Supplementary Note: Sequential residue replacements in a minibinder against a bacterial zinc-binding protein

The site considered here posed a mixed chemical problem. Greasy side chains were spread along a surface that also carried acidic groups, glutamines and exposed backbone, so a binder had to bury carbon against some parts while satisfying charge and hydrogen bonding at others. The target was a zinc-binding protein from bacteria, and the sequence used may be one domain of it. The binder was a 94-residue minibinder. All structures were predicted, and all changes in binding were judged by a computational model from those predicted interfaces; nothing was measured.

Target sequence: MKKNDLPLVYSCSGCSQVAQLANRIAVTLDRRQHAQMSCIAGVGGQVKPLLKLARSGRPILAIDGCALSCAKHSLANIGVQPSHHLQLADYGLKKKCAEEYSDEVAEQLVQEINQTILPQLIPLTAIVDSD

Starting binder sequence: GHHHHHDEETLEQIARQREKREEKAFKQMEKRFKEAIELLQKLKKKGKPRRKRKIYMVMRQQYRLFVEGIPNEEEKEELAKYMDEIEEIMEESG

The two are predicted to dock like this:
């Protein structure tokens, strides 16, 4: 499958454990070619090619570590609504500054995303109606 | 990675949410395969091979992603039957 056919993924970029987990998940999806990760800092910084990518009409998964929803808000500032917004706080994950979440936690969330979220991001009717 | 009691509690919470969602996820995926089969047959009749191929590639990727995480062999077998039907439709399109 071509890279341009993948959904986009953005993550928040904070220093908290949940923000780092959000970033790790997004990178993992990109490295496995399940999604294409783009740069949320480029969206916030108004970097033209990254704005063009965010506005491309491709399905977007936005992953935020906490309720501040920085990735979602950064996209909203340029008029972009993610197709799905994943808030890690909804899994009971809390801000912690002392320890990172394990690779096993990250893997379980990647599997959840692959099974429940990514399949729904690409509506089949959009492919049929793209004429 | 190292095990910690916070991780154990977190993993248990994630596992509970995944269990609740796995039944729904399988039903949604089954419905999506059925929709894809219907659309592929329609596109075959209309002679739209590029759109057929696009849907096929999406469903092939989603099949692979979904079965990687399934522990249930019966669900894997059921989805494999849908994927086999899709492959058959694509072969008939020559």

In the starting design, two binder helices covered the site. Along helix 1, Leu11 and Ile14 met target Val105 and Leu109, Arg18 paired with target Glu112, and Arg32 reached the backbone of target Pro119 and Ile122. On helix 2, Arg51 paired with target Asp131, Ile55 met target Ile127, and Leu65 lay by target His34. Each candidate below carried two replacements made together in the working design, meaning the best design up to that point.

1. The first candidate combined Ile14Thr on helix 1 with Glu68Arg on helix 2. Ile14 had rested against target Leu109, while Glu68 sat loosely near target His34. The model said that the pair weakened the interface with the target, and the working design was kept. Neither new side chain was placed with confidence. A likely reason is that threonine, smaller and more polar than isoleucine, suited the greasy contact at Leu109 less well, though the effect of Glu68Arg cannot be separated.

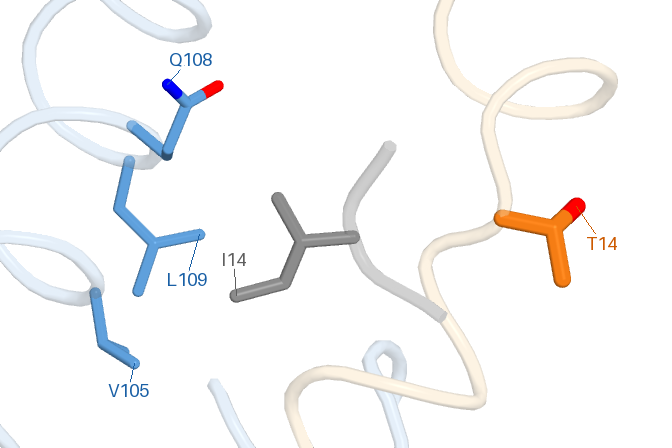
Ile14Thr laid onto the earlier design's pose, with the old side chain in gray, the new one in orange and target Val105, Gln108 and Leu109 in blue. In every panel, a dashed line is a polar contact in that particular model; the text counts only contacts that most of the models share.

2. Asp7Glu and Arg32Lys, both on helix 1, came next. Asp7 had lain near target Tyr101, Ser102 and Val105; Arg32 had hydrogen-bonded to the backbone of target Pro119 and Ile122 and covered Pro119 and Leu124. Following these replacements, the complex showed unchanged predicted binding, and they were not carried forward. Glu7 hydrogen-bonded to Ser102, and Lys32 kept both backbone hydrogen bonds and Leu124. Retaining the charge at both positions probably explains the tolerance.

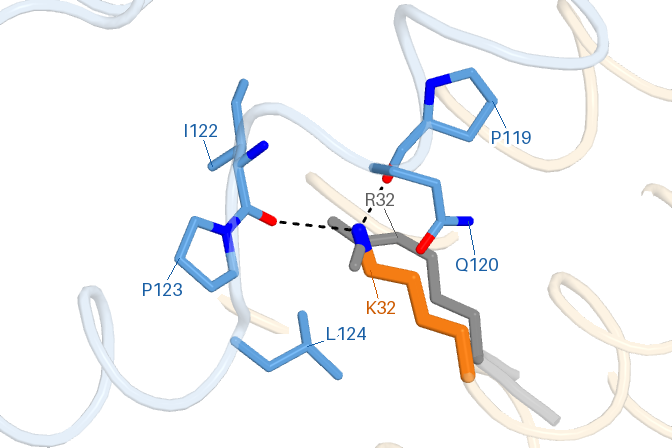
Arg32Lys beside target Pro119, Gln120, Ile122, Pro123 and Leu124.

3. This candidate joined Glu35Ile on helix 1 to Leu65Ala on helix 2. Glu35 had touched target Leu124, and Leu65 had lain against target His34 and Asn114. In this model, the pair appeared to leave the binder no better or worse at binding the target, so the working design stood. Ile35 stayed on Leu124, whereas Ala65 came only loosely near Gln115. New contacts from Met29 and Arg32 to target Gln120 may have offset the smaller side chain at position 65.

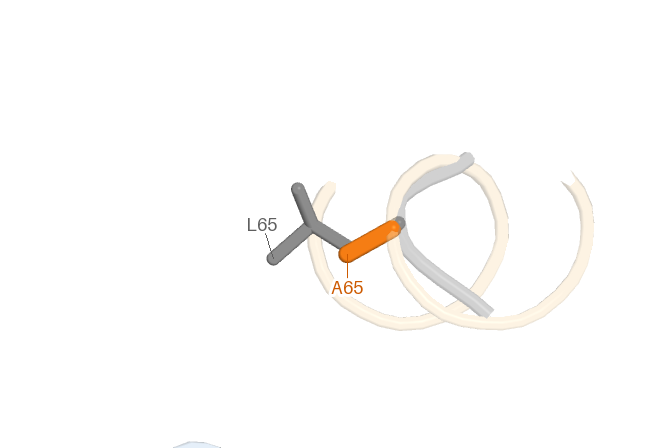
Leu65Ala, with the old binder laid onto the new pose and no target residue close enough to be drawn.

4. Glu35Gln and Leu43Val were then tried on helix 1. Glu35 had touched target Leu124, and Leu43 had made slight contact with target Val128. The model said that this pair left the interface with the target intact; neither replacement was adopted. Gln35 still covered Leu124, but Val43 had no steady contact. Position 35 probably depended little on charge, since its neighbor on the target was a hydrocarbon side chain.

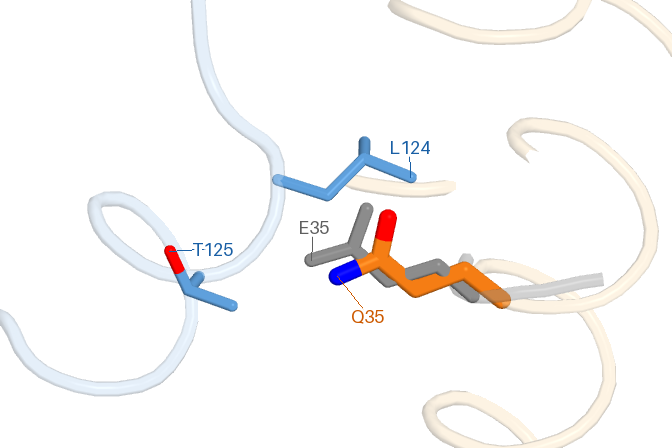
Glu35Gln beside target Leu124 and Thr125.

5. Arg32Lys returned, now with Arg51Phe on helix 2. Arg32 made the contacts described above, while Arg51 had covered target Val128 and Asp131 and formed a salt bridge with Asp131. Following the two replacements, the complex showed greatly improved predicted binding, and both entered the working design. Phe51 lay against Ile127, Val128 and Asp129, with its backbone hydrogen-bonded to Asp131; Lys32 kept its backbone hydrogen bonds. The larger greasy contact of phenylalanine is the likelier source of the gain, because Arg32Lys had accompanied no change in candidate 2, but the two were not tested apart here.

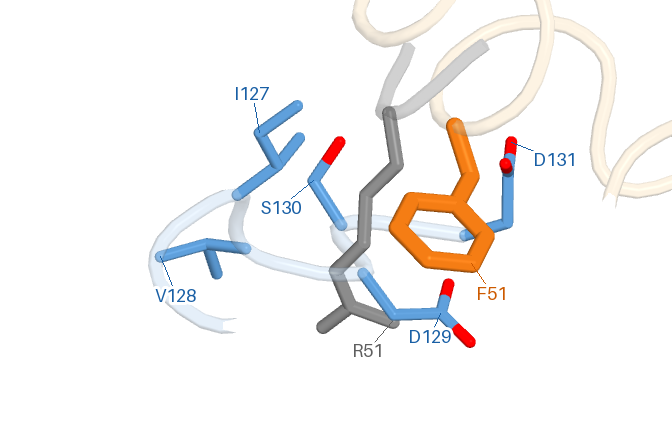
Arg51Phe beside target Ile127, Val128, Asp129, Ser130 and Asp131.

6. Lys54Gln and Glu68Gln, both on helix 2, removed two charges. Lys54 had rested against target Ile127, and Glu68 against target His34. In this model, the pair appeared to leave the binder much worse at binding the target, and the working design was unchanged. Gln54 still touched Ile127, but Gln68 left His34 and came only loosely near Gln115. Loss of the acidic group beside the histidine may have contributed; the contacts do not settle how much each replacement cost.

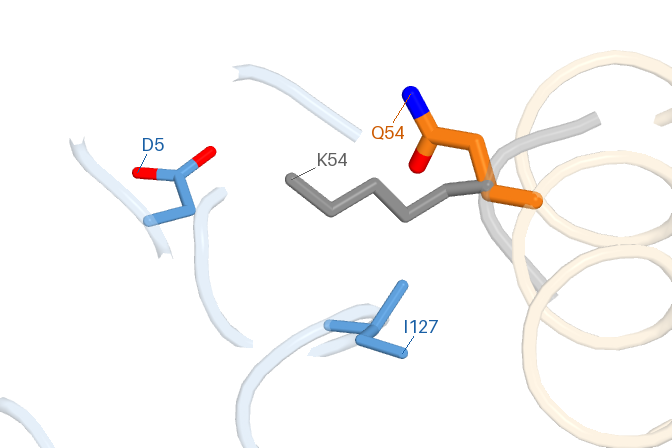
Lys54Gln beside target Asp5 and Ile127.

7. Leu11Met and Ile14Leu exchanged greasy residues on helix 1. Leu11 had covered target Glu104, Val105 and Gln108, and Ile14 had covered target Leu109. The model said that the pair left the interface with the target intact, and it was not carried forward. Met11 kept all three contacts, while Leu14 kept Leu109 and added Tyr91. Similar size and greasiness probably made these exchanges neutral.

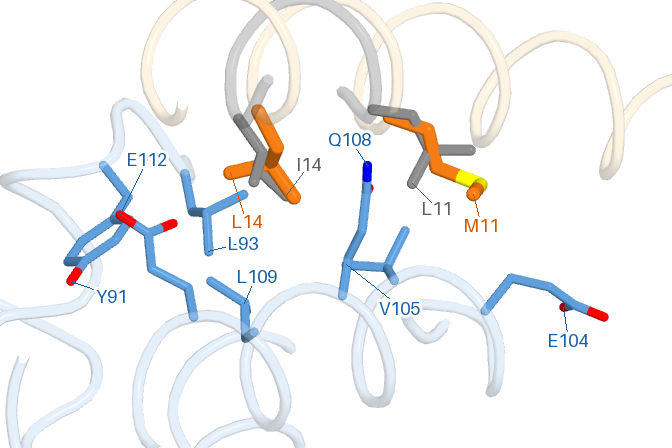
Leu11Met and Ile14Leu beside target Tyr91, Leu93, Glu104, Val105, Gln108, Leu109 and Glu112.

8. Leu11Gly on helix 1 was paired with Glu68Arg on helix 2. Leu11 had covered target Glu104, Val105 and Gln108, and Glu68 had rested against target His34. Following these replacements, the complex showed severely impaired predicted binding, so the working design remained. Neither new residue was confidently positioned. Glycine has no side chain to fill the place of leucine, a plausible part of the loss, although the charge reversal at position 68 came with it.

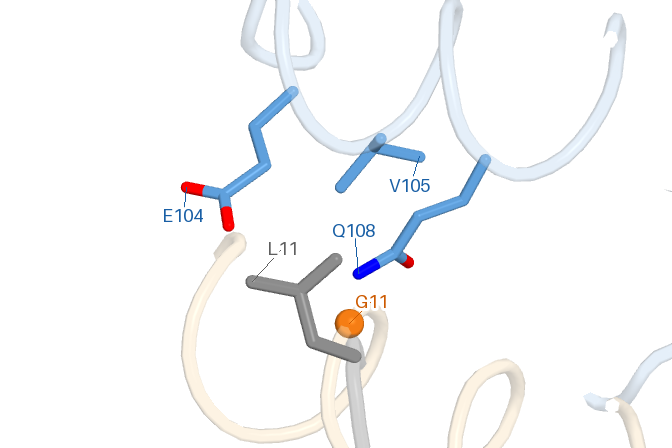
Leu11Gly beside target Glu104, Val105 and Gln108.

9. Arg18Glu on helix 1 came with Gln62Met on helix 2. Arg18 had hydrogen-bonded to target Gln108, Gln111 and Gln115 and lain along Glu112; Gln62 had hydrogen-bonded to the backbone of target Pro119 and Ile122. In this model, the pair appeared to leave the binder far worse at binding the target, and it was discarded. Neither new side chain settled into a reliable position. Glutamate at position 18 would probably be repelled by Glu112, but the share due to Gln62Met is unknown.

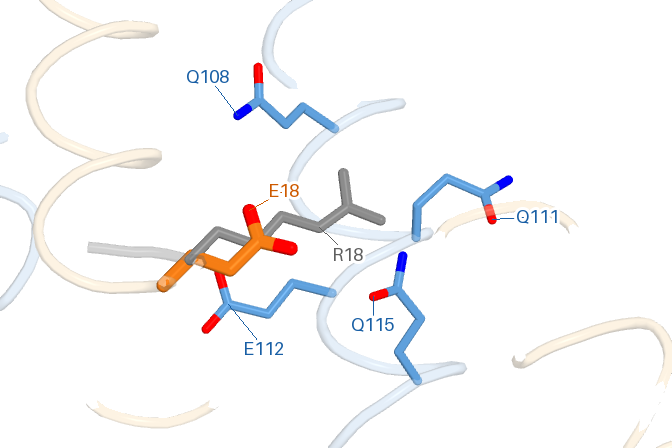
Arg18Glu beside target Gln108, Gln111, Glu112 and Gln115.

10. Asp7Ala and Ala25Ile were made on helix 1. Asp7 had hydrogen-bonded to target Ser102, and Ala25 had touched target Thr116. The model said that together they greatly weakened the interface with the target, and the working design was retained. Ala7 made only slight contact with Ser102 and Val105, while Ile25 remained against Thr116. Alanine's side chain cannot form the lost hydrogen bond, which may account for some of the damage.

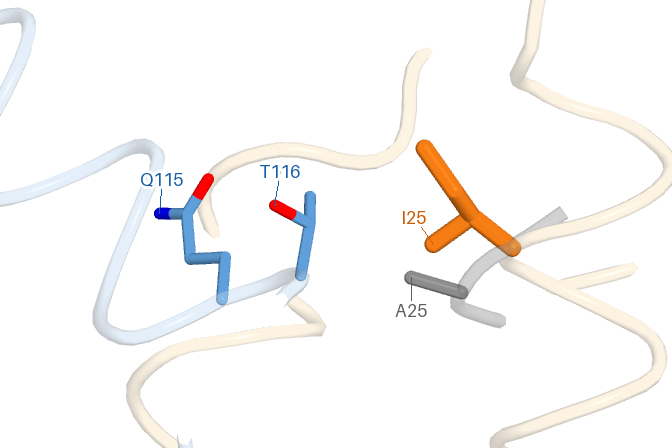
Ala25Ile beside target Gln115 and Thr116.

11. Ile14Val and Gln17Lys followed on helix 1. Ile14 had rested against target Leu109, and Gln17 had lain loosely near target Asp90, Tyr91 and Gly92. Following the pair, the complex showed severely impaired predicted binding; neither was kept. Both new residues lacked steady contact, and Asp7 lost its hydrogen bond to Ser102. Valine may have been too short to hold the contact at Leu109, but the wider losses prevent a firm assignment.

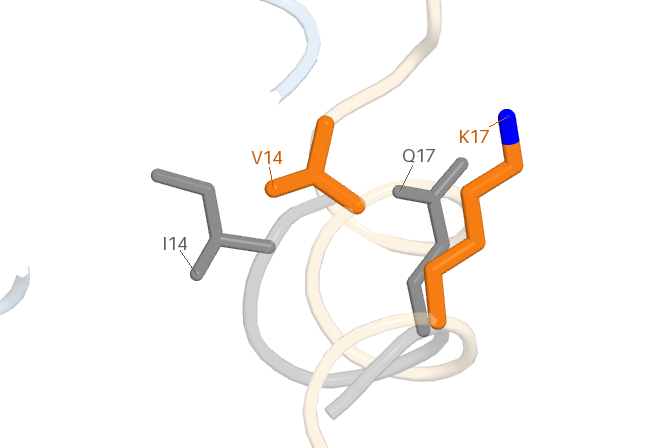
Ile14Val and Gln17Lys, with the old binder laid onto the new pose and no target residue close enough to be drawn.

12. Thr10Gln on helix 1 was combined with Phe51Lys on helix 2. Thr10 had touched target Tyr101 and Val105; Phe51 had covered target Ile127, Val128 and Asp129. In this model, the pair appeared to leave the binder worse at binding the target, and the working design was kept. Gln10 retained only Tyr101. Lys51 formed a salt bridge with Asp131 and hydrogen-bonded to the backbone of Val128, but lost Ile127. The new charge pairing probably did not repay the lost greasy contact.

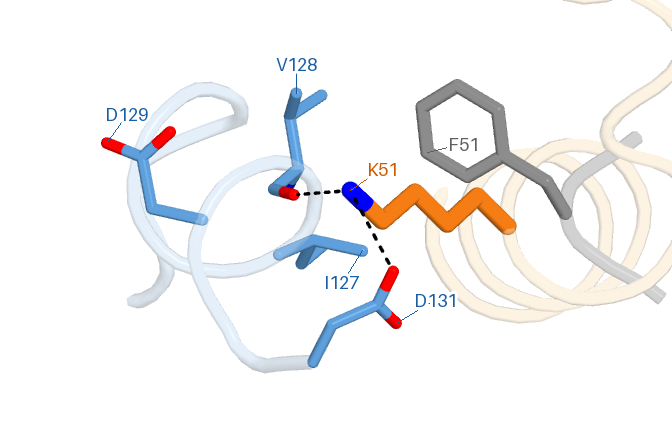
Phe51Lys beside target Ile127, Val128, Asp129 and Asp131.

13. Ala36Trp on helix 1 accompanied Phe51Leu on helix 2. Ala36 had touched target Leu124, and Phe51 made the contacts just described. The model said that the pair greatly weakened the interface with the target, so it was set aside. Trp36 remained on Leu124, but Leu51 kept only Ile127, and Lys32 lost its contact with Leu124. Leucine, smaller and not aromatic, probably covered this patch less fully; the bulk of Trp36 may also have contributed.

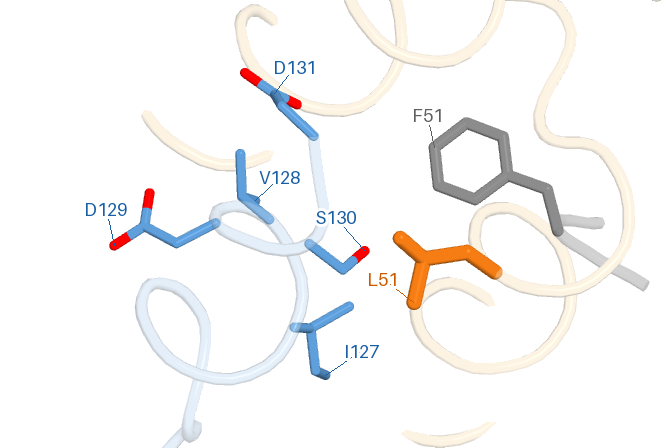
Phe51Leu beside target Ile127, Val128, Asp129, Ser130 and Asp131.

14. Thr10Ile and Leu11Glu changed neighboring positions on helix 1. Thr10 had touched target Tyr101 and Val105, and Leu11 had covered target Glu104, Val105 and Gln108. Following these replacements, the complex showed impaired predicted binding, and the working design stood. Ile10 kept its contacts and added Leu93. Glu11 retained Gln108 but sat close to Glu104, where repulsion between like charges probably hurt.

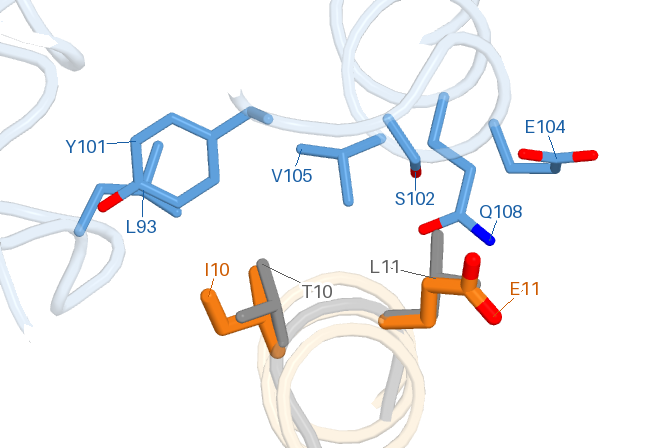
Thr10Ile and Leu11Glu beside target Leu93, Tyr101, Ser102, Glu104, Val105 and Gln108.

15. Pro49Lys and Gly69Asp were placed on helix 2. Pro49 had made slight contact with target Asp131, and Gly69 with target Gln111 and Gln115. In this model, the pair appeared to leave the binder much worse at binding the target, and neither replacement was retained. Both new side chains were uncertain in position. The contacts do not explain the size of the loss.

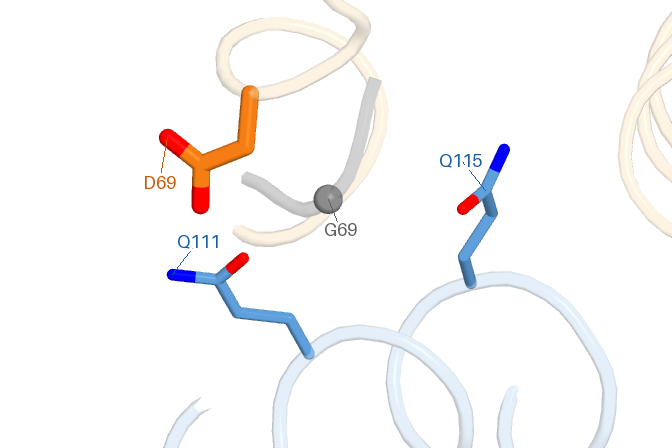
Gly69Asp laid onto the earlier design's pose, beside target Gln111 and Gln115.

16. Gln61Tyr and Gln62Asp were adjacent replacements on helix 2. Gln61 had touched target Met1; Gln62 had rested on target Pro119 and hydrogen-bonded to the backbone of Pro119 and Ile122. The model said that the pair strengthened the interface with the target, and both joined the working design. Tyr61 covered Met1, Leu6, Pro7, His34 and Ile122 and hydrogen-bonded to the backbone of His34. Asp62 kept only Pro119. The broad aromatic contact of Tyr61 probably outweighed the hydrogen bonds lost at position 62, although the two were not separated.

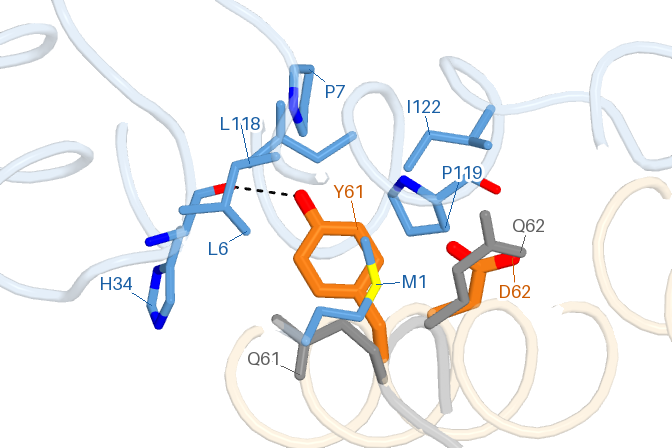
Gln61Tyr and Gln62Asp beside target Met1, Leu6, Pro7, His34, Leu118, Pro119 and Ile122.

17. Asp7Ser on helix 1 was joined to Gly69Asp on helix 2. Asp7 had hydrogen-bonded to target Ser102 and touched Val105, while Gly69 lay loosely near target Gln111 and Gln115. Following the pair, the complex showed severely impaired predicted binding, and the working design was unchanged. Ser7 made only slight contact with Ser102 and Val105, and Asp69 only with Gln111. Serine's shorter, uncharged side chain may have been a poor substitute for aspartate, but Gly69Asp could equally have driven the loss.

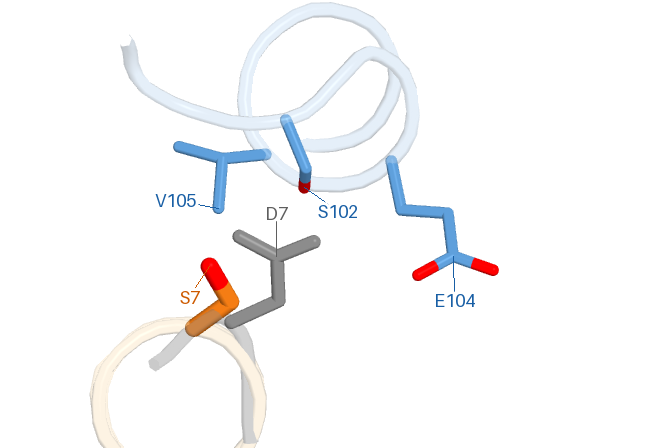
Asp7Ser beside target Ser102, Glu104 and Val105.

18. Asp7Gln on helix 1 was tried with Ile55Thr on helix 2. Asp7 made the contacts just given, and Ile55 had rested against target Ile127. In this model, the pair appeared to leave the binder far worse at binding the target, and it was rejected. Gln7 touched Tyr101 and hydrogen-bonded to the backbone of Ser102; Thr55 touched Ala126 and Ile127. The binder also moved on the target. Threonine's greater polarity may have suited Ile127 poorly, but the surviving contacts leave the loss only partly explained.

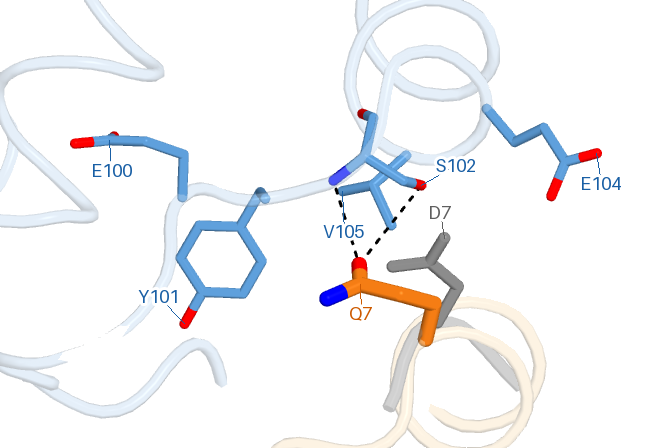
Asp7Gln beside target Glu100, Tyr101, Ser102, Glu104 and Val105.

19. Ile55Thr was then combined with Tyr61Ala, both on helix 2. Ile55 had rested against target Ile127, and Tyr61 had covered target Met1, Leu6, Pro7, His34 and Ile122. The model said that the pair greatly weakened the interface with the target, and the working design was kept. Thr55 lay only loosely near Ala126, Ala61 had no steady contact, and the binder again moved. Alanine is far too small to replace tyrosine's broad contact, a probable contributor alongside Ile55Thr.

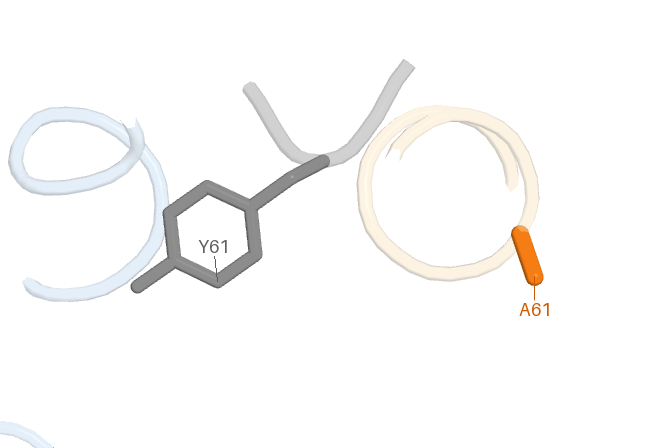
Tyr61Ala, with the old binder laid onto the new pose and no target residue close enough to be drawn.

The best design overall was therefore the starting sequence with Arg32Lys, Arg51Phe, Gln61Tyr and Gln62Asp. It was predicted to bind far better than the start, with a confidently modelled interface.

Final binder sequence: GHHHHHDEETLEQIARQREKREEKAFKQMEKKFKEAIELLQKLKKKGKPRFKRKIYMVMRYDYRLFVEGIPNEEEKEELAKYMDEIEEIMEESG

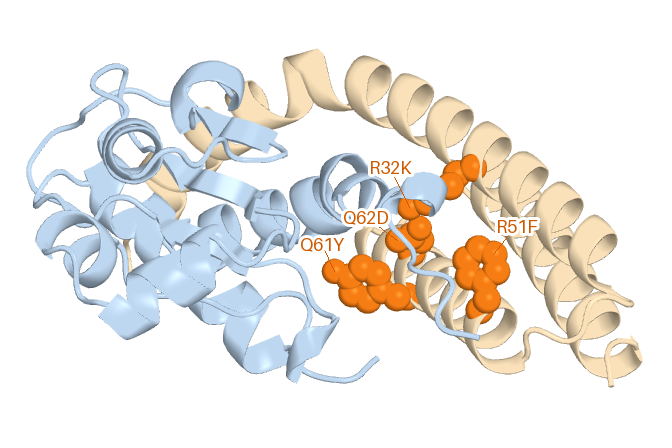
The whole final complex, with the target in pale blue, the binder in pale orange and the side chains that differ from the start as orange spheres.

Taken together, the predictions favored a binder that met this target with greasy side chains at several separated points. On helix 2, position 51 favored phenylalanine against target Ile127 and Val128; arginine, lysine and leucine all accompanied poorer predictions. Position 61 favored tyrosine over glutamine or alanine beside target Met1, Leu6, Pro7 and His34, and position 55 favored isoleucine over threonine. On helix 1, position 11 favored leucine or methionine near target Val105, with glycine and glutamate best avoided. Position 14 favored isoleucine or leucine against target Leu109, rather than threonine or valine.

Polar groups were favored where they answered a particular neighbor. Arginine at position 18 suited the target's glutamines and Glu112, lysine at position 32 reached exposed backbone, and an acid at position 7 suited target Ser102. The predictions also favored keeping Glu68 near target His34, Lys54 near target Ile127 and Gly69 near target Gln111 and Gln115. Position 35 was permissive. Because every candidate carried two replacements, these preferences remain inferences, least certain at positions 54, 62 and 69, where no replacement was tested on its own or beside a partner known to be harmless.